# A nanobody against a START domain-containing protein

The target was a START domain-containing protein from Emiliania huxleyi.

Target sequence: MDYVRDGYDLLAAQCREHVPAASVPDEVTFCDAHYRGDAPRPVPWRAALDEIFSDALAARPLLGVATAGWVVQGARDGVGFEYDGESGARNRRFRLTAHLECGPDALLSTLLEPELIGKLDPTTLCLRTLAVLEDGRDAGAALCHTVAKTGFPFRHRDFVDVTAWKRLPDGTVLQAARSCPTAAASLAPTAVRGVVEEWAYVLAPAAGGGTDLTLVSQTDLAGYMPTAVTNRRAAVSSQHSAQMVGPVLADYVRALERVTIARVQ

Starting nanobody, numbered sequentially rather than by an antibody scheme: QLQLVESGGGLVQAGGSLRLSCTASGSSNVMGWFRQGPGKEREFVAVINLVVGFSYYVDSVKGRFTISRDNAKNTLYLQMNSLKSEDTAVYYCAALVGSRPPEIYWGKGTRVTVSS

All structures and binding outcomes here are a computer model's predictions, not measurements.

## The polar patch and the long binding loop

In step 1, with F54S+S55T, the binder was predicted to hold the target far more firmly. Phe54 had rested against target Arg76, whereas Ser54 hydrogen-bonded to both Arg76 and Asp251 of the target. Thr55, like the serine before it, only grazed that arginine. A small hydroxyl group probably suited these charged residues better than a nonpolar ring, although the swaps were not tested apart. This variant became the working design.

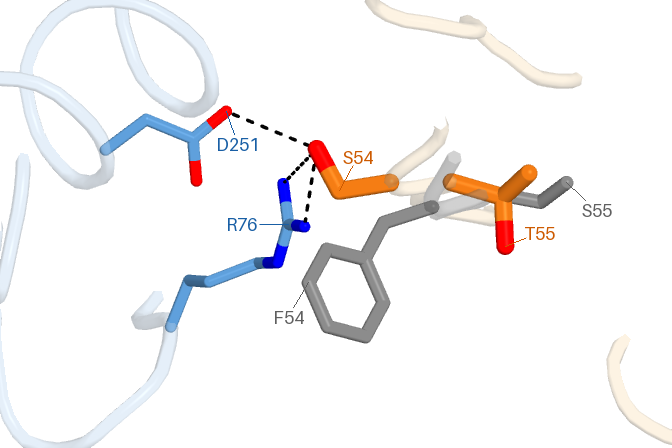
F54S+S55T beside target Arg76 and Asp251, with old side chains in gray, new ones in orange and target residues in blue. The close-ups each come from a single predicted structure, whose polar contacts are dashed; the text counts only contacts that most of the models share.

For predicted binding, step 2, N49Y+R100Q+I104V, was very harmful. Asn49 had hydrogen-bonded to target Asp251, Arg100 had formed a salt bridge with target Asp161, and Ile104 had lain against target His240, Ser241 and Met244. The variant could not be placed reliably, so its contacts were unknown, but disturbing three attachment points together may have been too much. It was dropped.

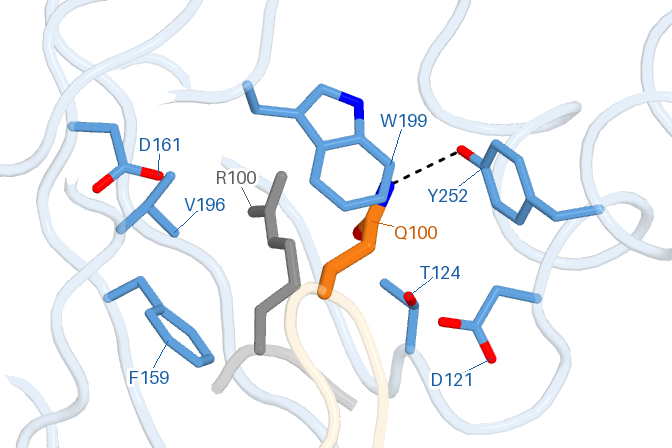
R100Q among target residues including Phe159, Asp161 and Val196.

In step 3, the P102H+E103F variant's affinity was estimated to be higher than that of the working design. His102 kept the proline's contact with target Val245 and added a backbone hydrogen bond to target Arg92. Phe103 retained target Tyr224 and Met225 and reached the target's Ala228 and Val236, largely nonpolar company for a ring. Binder Trp106 also gained a backbone hydrogen bond to target Arg233. Either swap could have been responsible, and both were carried forward.

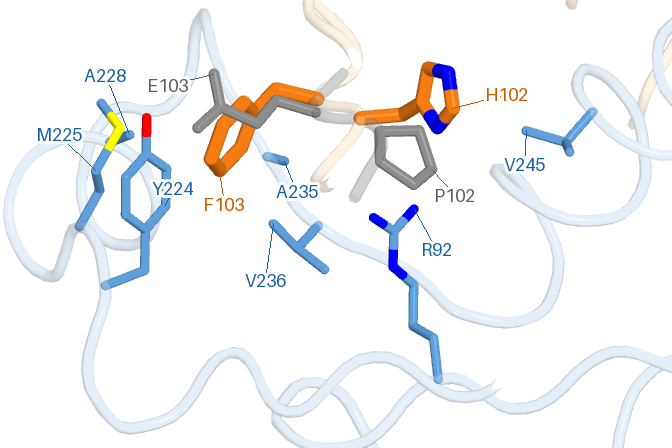
P102H+E103F with target Arg92, Tyr224, Met225, Ala228, Val236 and Val245.

Step 4, V30G+S99L+F103E, was flagged as a predicted gain in affinity. Ser99 had only skimmed the surface, but Leu99 settled against target Asp121, Val248 and Leu249. Gly30 gave up the valine's contact with target Val248, and the restored Glu103 met target Leu221 as the binder shifted. Leucine's added nonpolar contact was a plausible cause, though not an isolated one, and the ring at 103 was evidently dispensable here. All three swaps entered the working design.

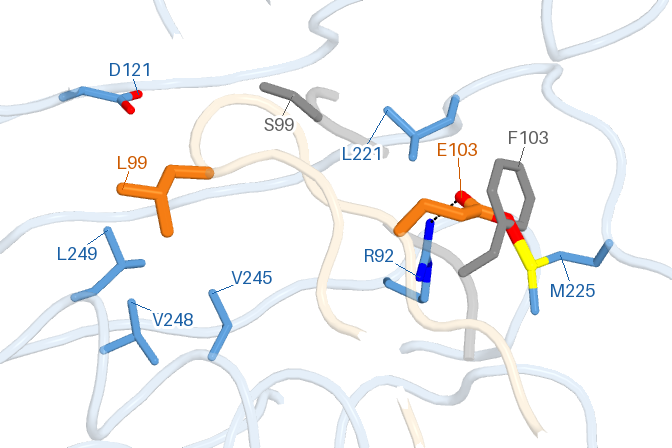
S99L+F103E among target residues including Asp121, Leu221, Val248 and Leu249.

## The helix face around target Met244 and Val248

In step 5, N29K+V47W+L99H was expected to lower affinity sharply. Asn29 had made only glancing contacts, but Val47 had sat against target Met244 and Pro247, and Leu99 against the same helix. No trustworthy arrangement of the complex emerged. Tryptophan may have been too bulky, or histidine too polar, for this surface. The working design stayed as it was.

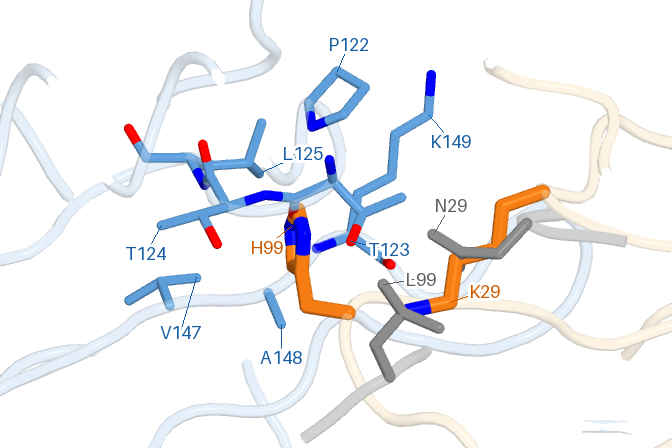
N29K+L99H laid onto the earlier design's pose, near target residues including Pro122, Thr123 and Lys149.

Predicted affinity for step 6, G30K+L99I, went down steeply. Lys30 reached target Val248, bringing a charged side chain to a nonpolar one. Ile99 kept target Asp121 but exchanged the target's Val248 and Leu249 for Trp199, while binder Pro101 and Glu103 lost contacts. Isoleucine branches closer to the backbone than leucine, so shape may have mattered as well as the lysine's charge. Neither swap was kept.

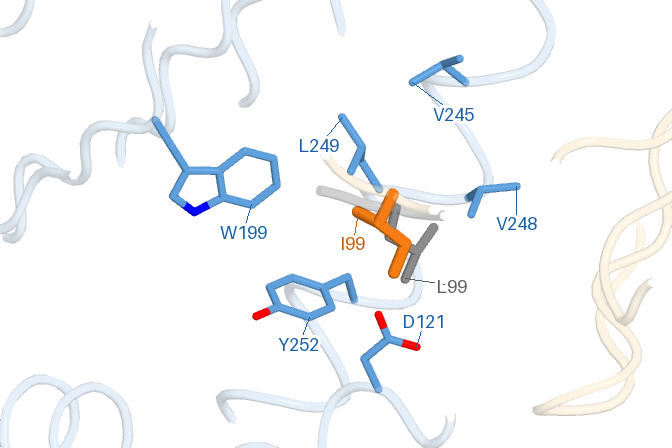
L99I among target residues including Asp121, Trp199, Val248 and Leu249.

With L96S+I104M, in step 7, the modelled binder held the target less firmly. Leu96 had spanned target Met244, Val245 and Val248, of which Ser96 reached only the first. Met104 kept the isoleucine's partners and added target His240, but binder Arg100 lost its salt bridge. Thinner coverage of the nonpolar helix face seemed the likelier cause, and the pair was set aside.

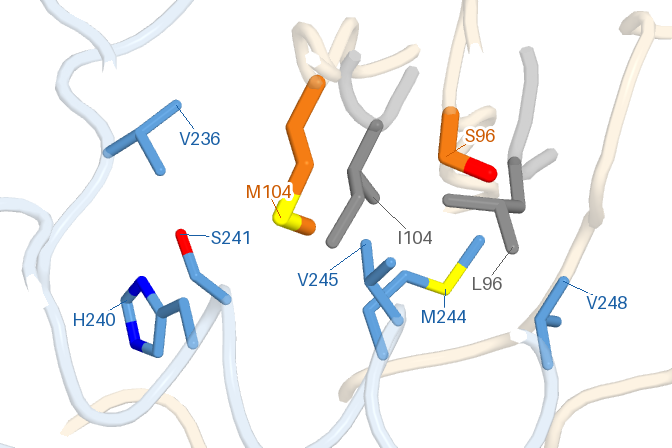
L96S+I104M with target Val236, His240, Met244, Val245 and Val248.

Step 8, G32Q+Y56A+I104V, was strongly detrimental to computed binding. Tyr56 had leaned on target Phe81 and Pro247, Ile104 had met target Val236 and Met244, and Gly32 had just brushed that methionine. The model found no dependable placement for the variant. Trimming two contacting side chains while enlarging a glycine could have left both gaps and crowding. The swaps were discarded.

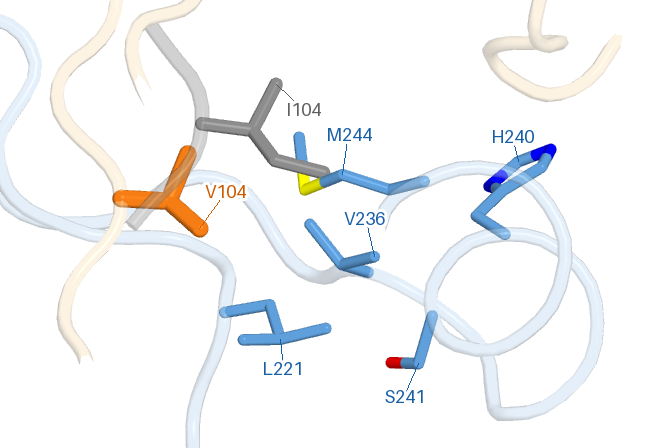
I104V near target Leu221, Val236, His240, Ser241 and Met244.

In step 9, the G30A+H102P variant's affinity was estimated to be close to that of the working design. Ala30 picked up target Val248. His102 had touched target Phe94 and Val245 and hydrogen-bonded to target Ser241, whereas Pro102 lay against target Trp199 and Val245. The binder shifted, and its Arg100 lost the salt bridge. New nonpolar contacts may have balanced the losses, and the working design was retained.

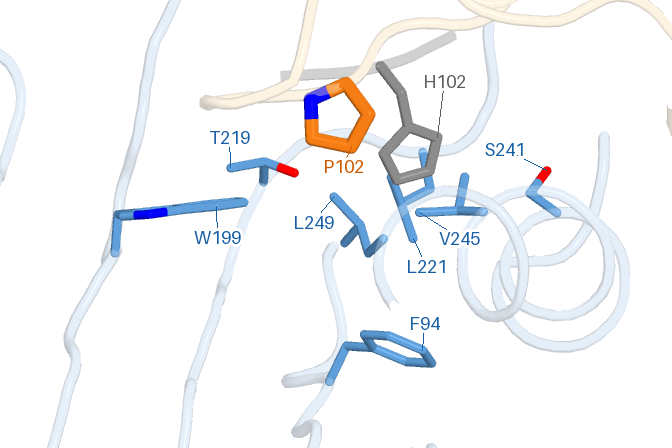
H102P among target residues including Phe94, Trp199, Ser241 and Val245.

Step 10, T55W+L96D, was flagged as a large predicted loss of affinity. Thr55 had made a backbone hydrogen bond to target Arg76, and Leu96 had covered three nonpolar residues of the target helix. The variant's position was too uncertain to assign contacts. Burying a carboxylate without a partner is costly, which made Asp96 a natural suspect, though Trp55 may have contributed. Both were rejected.

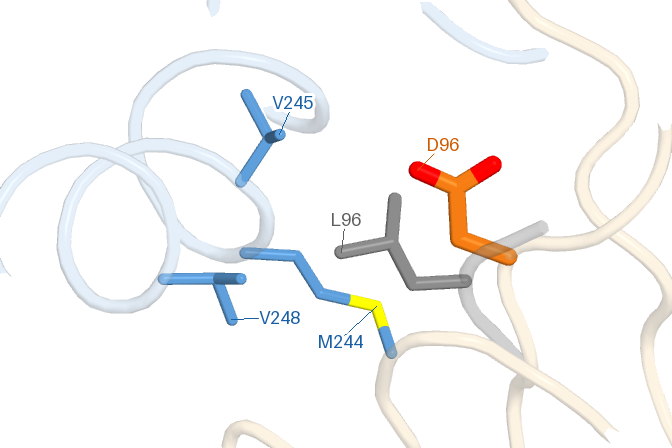
L96D laid onto the earlier design's pose, beside target Met244, Val245 and Val248.

In step 11, V52L+L96P was expected to reduce affinity greatly. Leu52 touched target Asp251 as the valine had, but Pro96 no longer reached target Val248. The binder moved, and its Asn49 and Leu99 lost that same partner. Proline is shorter than leucine and constrains the backbone, so it may have reshaped the base of the loop. The variant was not adopted.

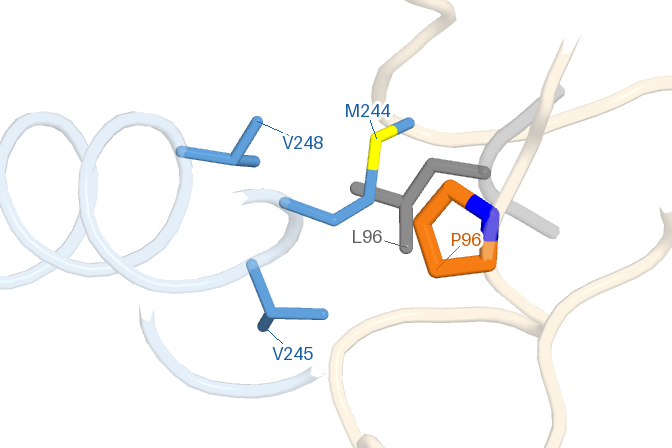
L96P beside target Met244, Val245 and Val248.

## The loop tip and the edges of the interface

Predicted affinity for step 12, V51M+H102D+E103F, went down. Met51 kept the contact with target Pro122. Asp102 traded the hydrogen bond to target Ser241 for a salt bridge with target Arg92, and Phe103 met target Met225 and Val229 instead of Leu221. Binder Leu99, Ile104 and Tyr105 all lost contacts, which may have outweighed the new charge pair. The working design stood.

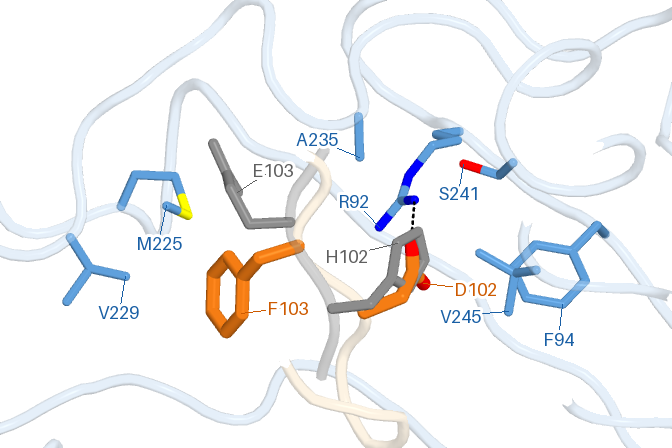
H102D+E103F among target residues including Arg92, Met225, Val229 and Ser241.

With T55W+R100F, in step 13, the binder was predicted to grip the target less firmly. Trp55 preserved the backbone hydrogen bond to target Arg76. Phe100 gave up the salt bridge with target Asp161 and nestled among target Trp199, Leu215, Leu249 and Tyr252. Those were suitable neighbours for a ring, but the binder shifted and its Leu99, Pro101 and His102 lost interactions. The contacts did not reveal which swap was at fault, and neither was kept.

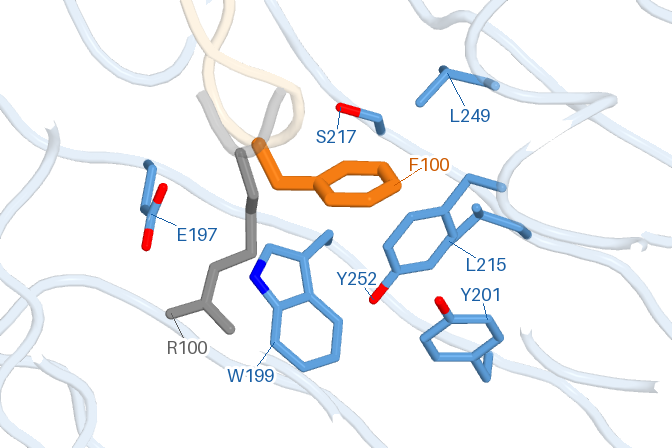
R100F among target residues including Trp199, Leu215, Leu249 and Tyr252.

For modelled binding, step 14, S27G+N29R+I104V, was harmful. Position 27 remained marginal to the interface, and Arg29 gained a salt bridge with target Asp121. However, Val104 touched target Ser241 in place of Val236 and Met244, His102 lost its hydrogen bond, and Leu99 slipped off target Val248. A new salt bridge again seemed insufficient to offset a looser fit along the helix, and the variant was dropped.

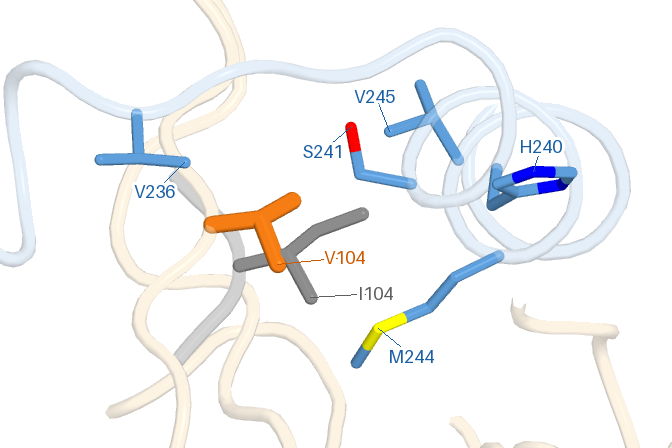
I104V with target Val236, His240, Ser241, Met244 and Val245.

In step 15, the estimated affinity of R100S+H102P+E103T was about level with that of the working design. Ser100 kept target Trp199 without the salt bridge, Pro102 met target Trp199 and Val245, and Thr103 touched target Tyr224 rather than Leu221. The binder shifted, and its Asn29 gained a hydrogen bond to target Thr123. Neither loop charge appeared essential in this setting, but the swaps were not carried forward.

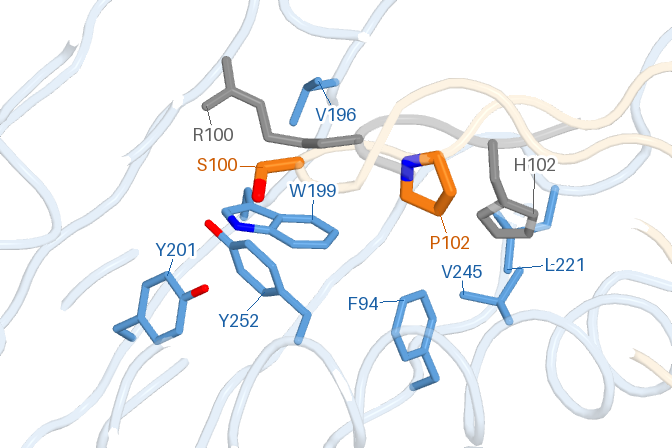
R100S+H102P among target residues including Phe94, Trp199 and Val245.

Step 16, R100F+H102P, was flagged as making little difference to predicted affinity. Phe100 replaced the salt bridge with contacts to target Ile117 and Tyr252 while keeping target Trp199, and Pro102 again met target Trp199 and Val245. In the shifted complex, binder Ser27 hydrogen-bonded to target Lys149. Comparison with step 13 suggested either that Trp55 had caused the loss there or that Pro102 helped accommodate the ring here. The working design was unchanged.

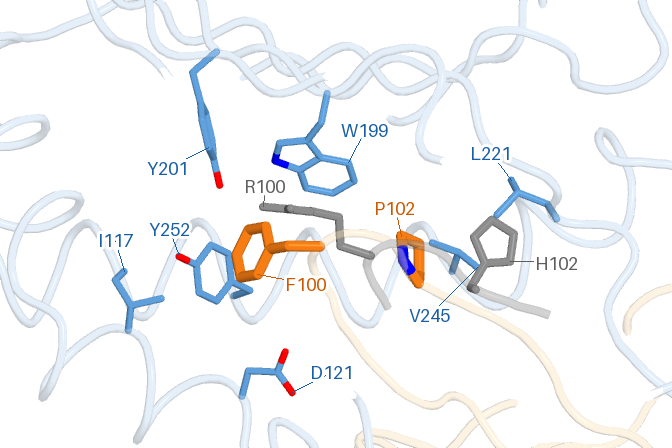
R100F+H102P among target residues including Ile117, Trp199, Val245 and Tyr252.

## The interface as a whole

The best design was the one from step 4, which differed from the start by V30G+F54S+S55T+S99L+P102H. Its predicted binding was far better than the starting nanobody's, and its interface was modelled with confidence.

Final sequence: QLQLVESGGGLVQAGGSLRLSCTASGSSNGMGWFRQGPGKEREFVAVINLVVGSTYYVDSVKGRFTISRDNAKNTLYLQMNSLKSEDTAVYYCAALVGLRPHEIYWGKGTRVTVSS

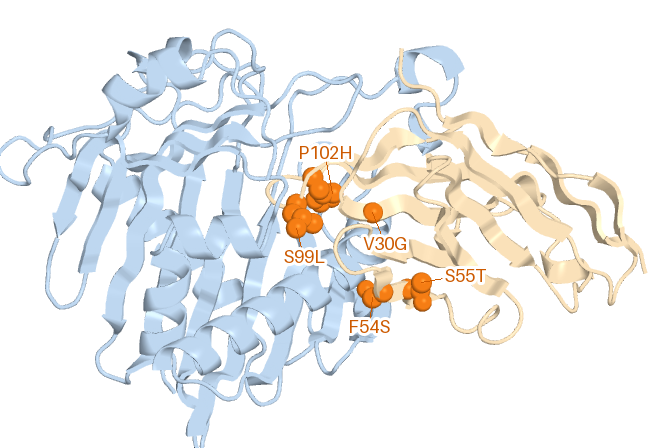
The final complex, with the target in pale blue, the binder in pale orange and side chains that differ from the start as orange spheres.

Because every step combined swaps, the preferences of single positions remained inferences. The predictions favored nonpolar coverage of the target helix from Met244 to Leu249, supplied by binder Val47, Tyr56, Leu96, Leu99 and Ile104. Beside it, they favored small hydrogen-bonding residues, Asn49, Ser54 and Thr55, facing target Arg76 and Asp251. The loop tip was more forgiving: histidine or proline served at 102, serine or phenylalanine could replace Arg100 alongside Pro102, and 103 showed no consistent preference.

The predictions disfavored variants with serine, aspartate or proline at 96, histidine or isoleucine at 99, valine or methionine at 104, lysine at 30, or tryptophan at 47 or 55. Overall, they favored preserving the leucine and isoleucine fit against the helix over gaining a salt bridge at its expense.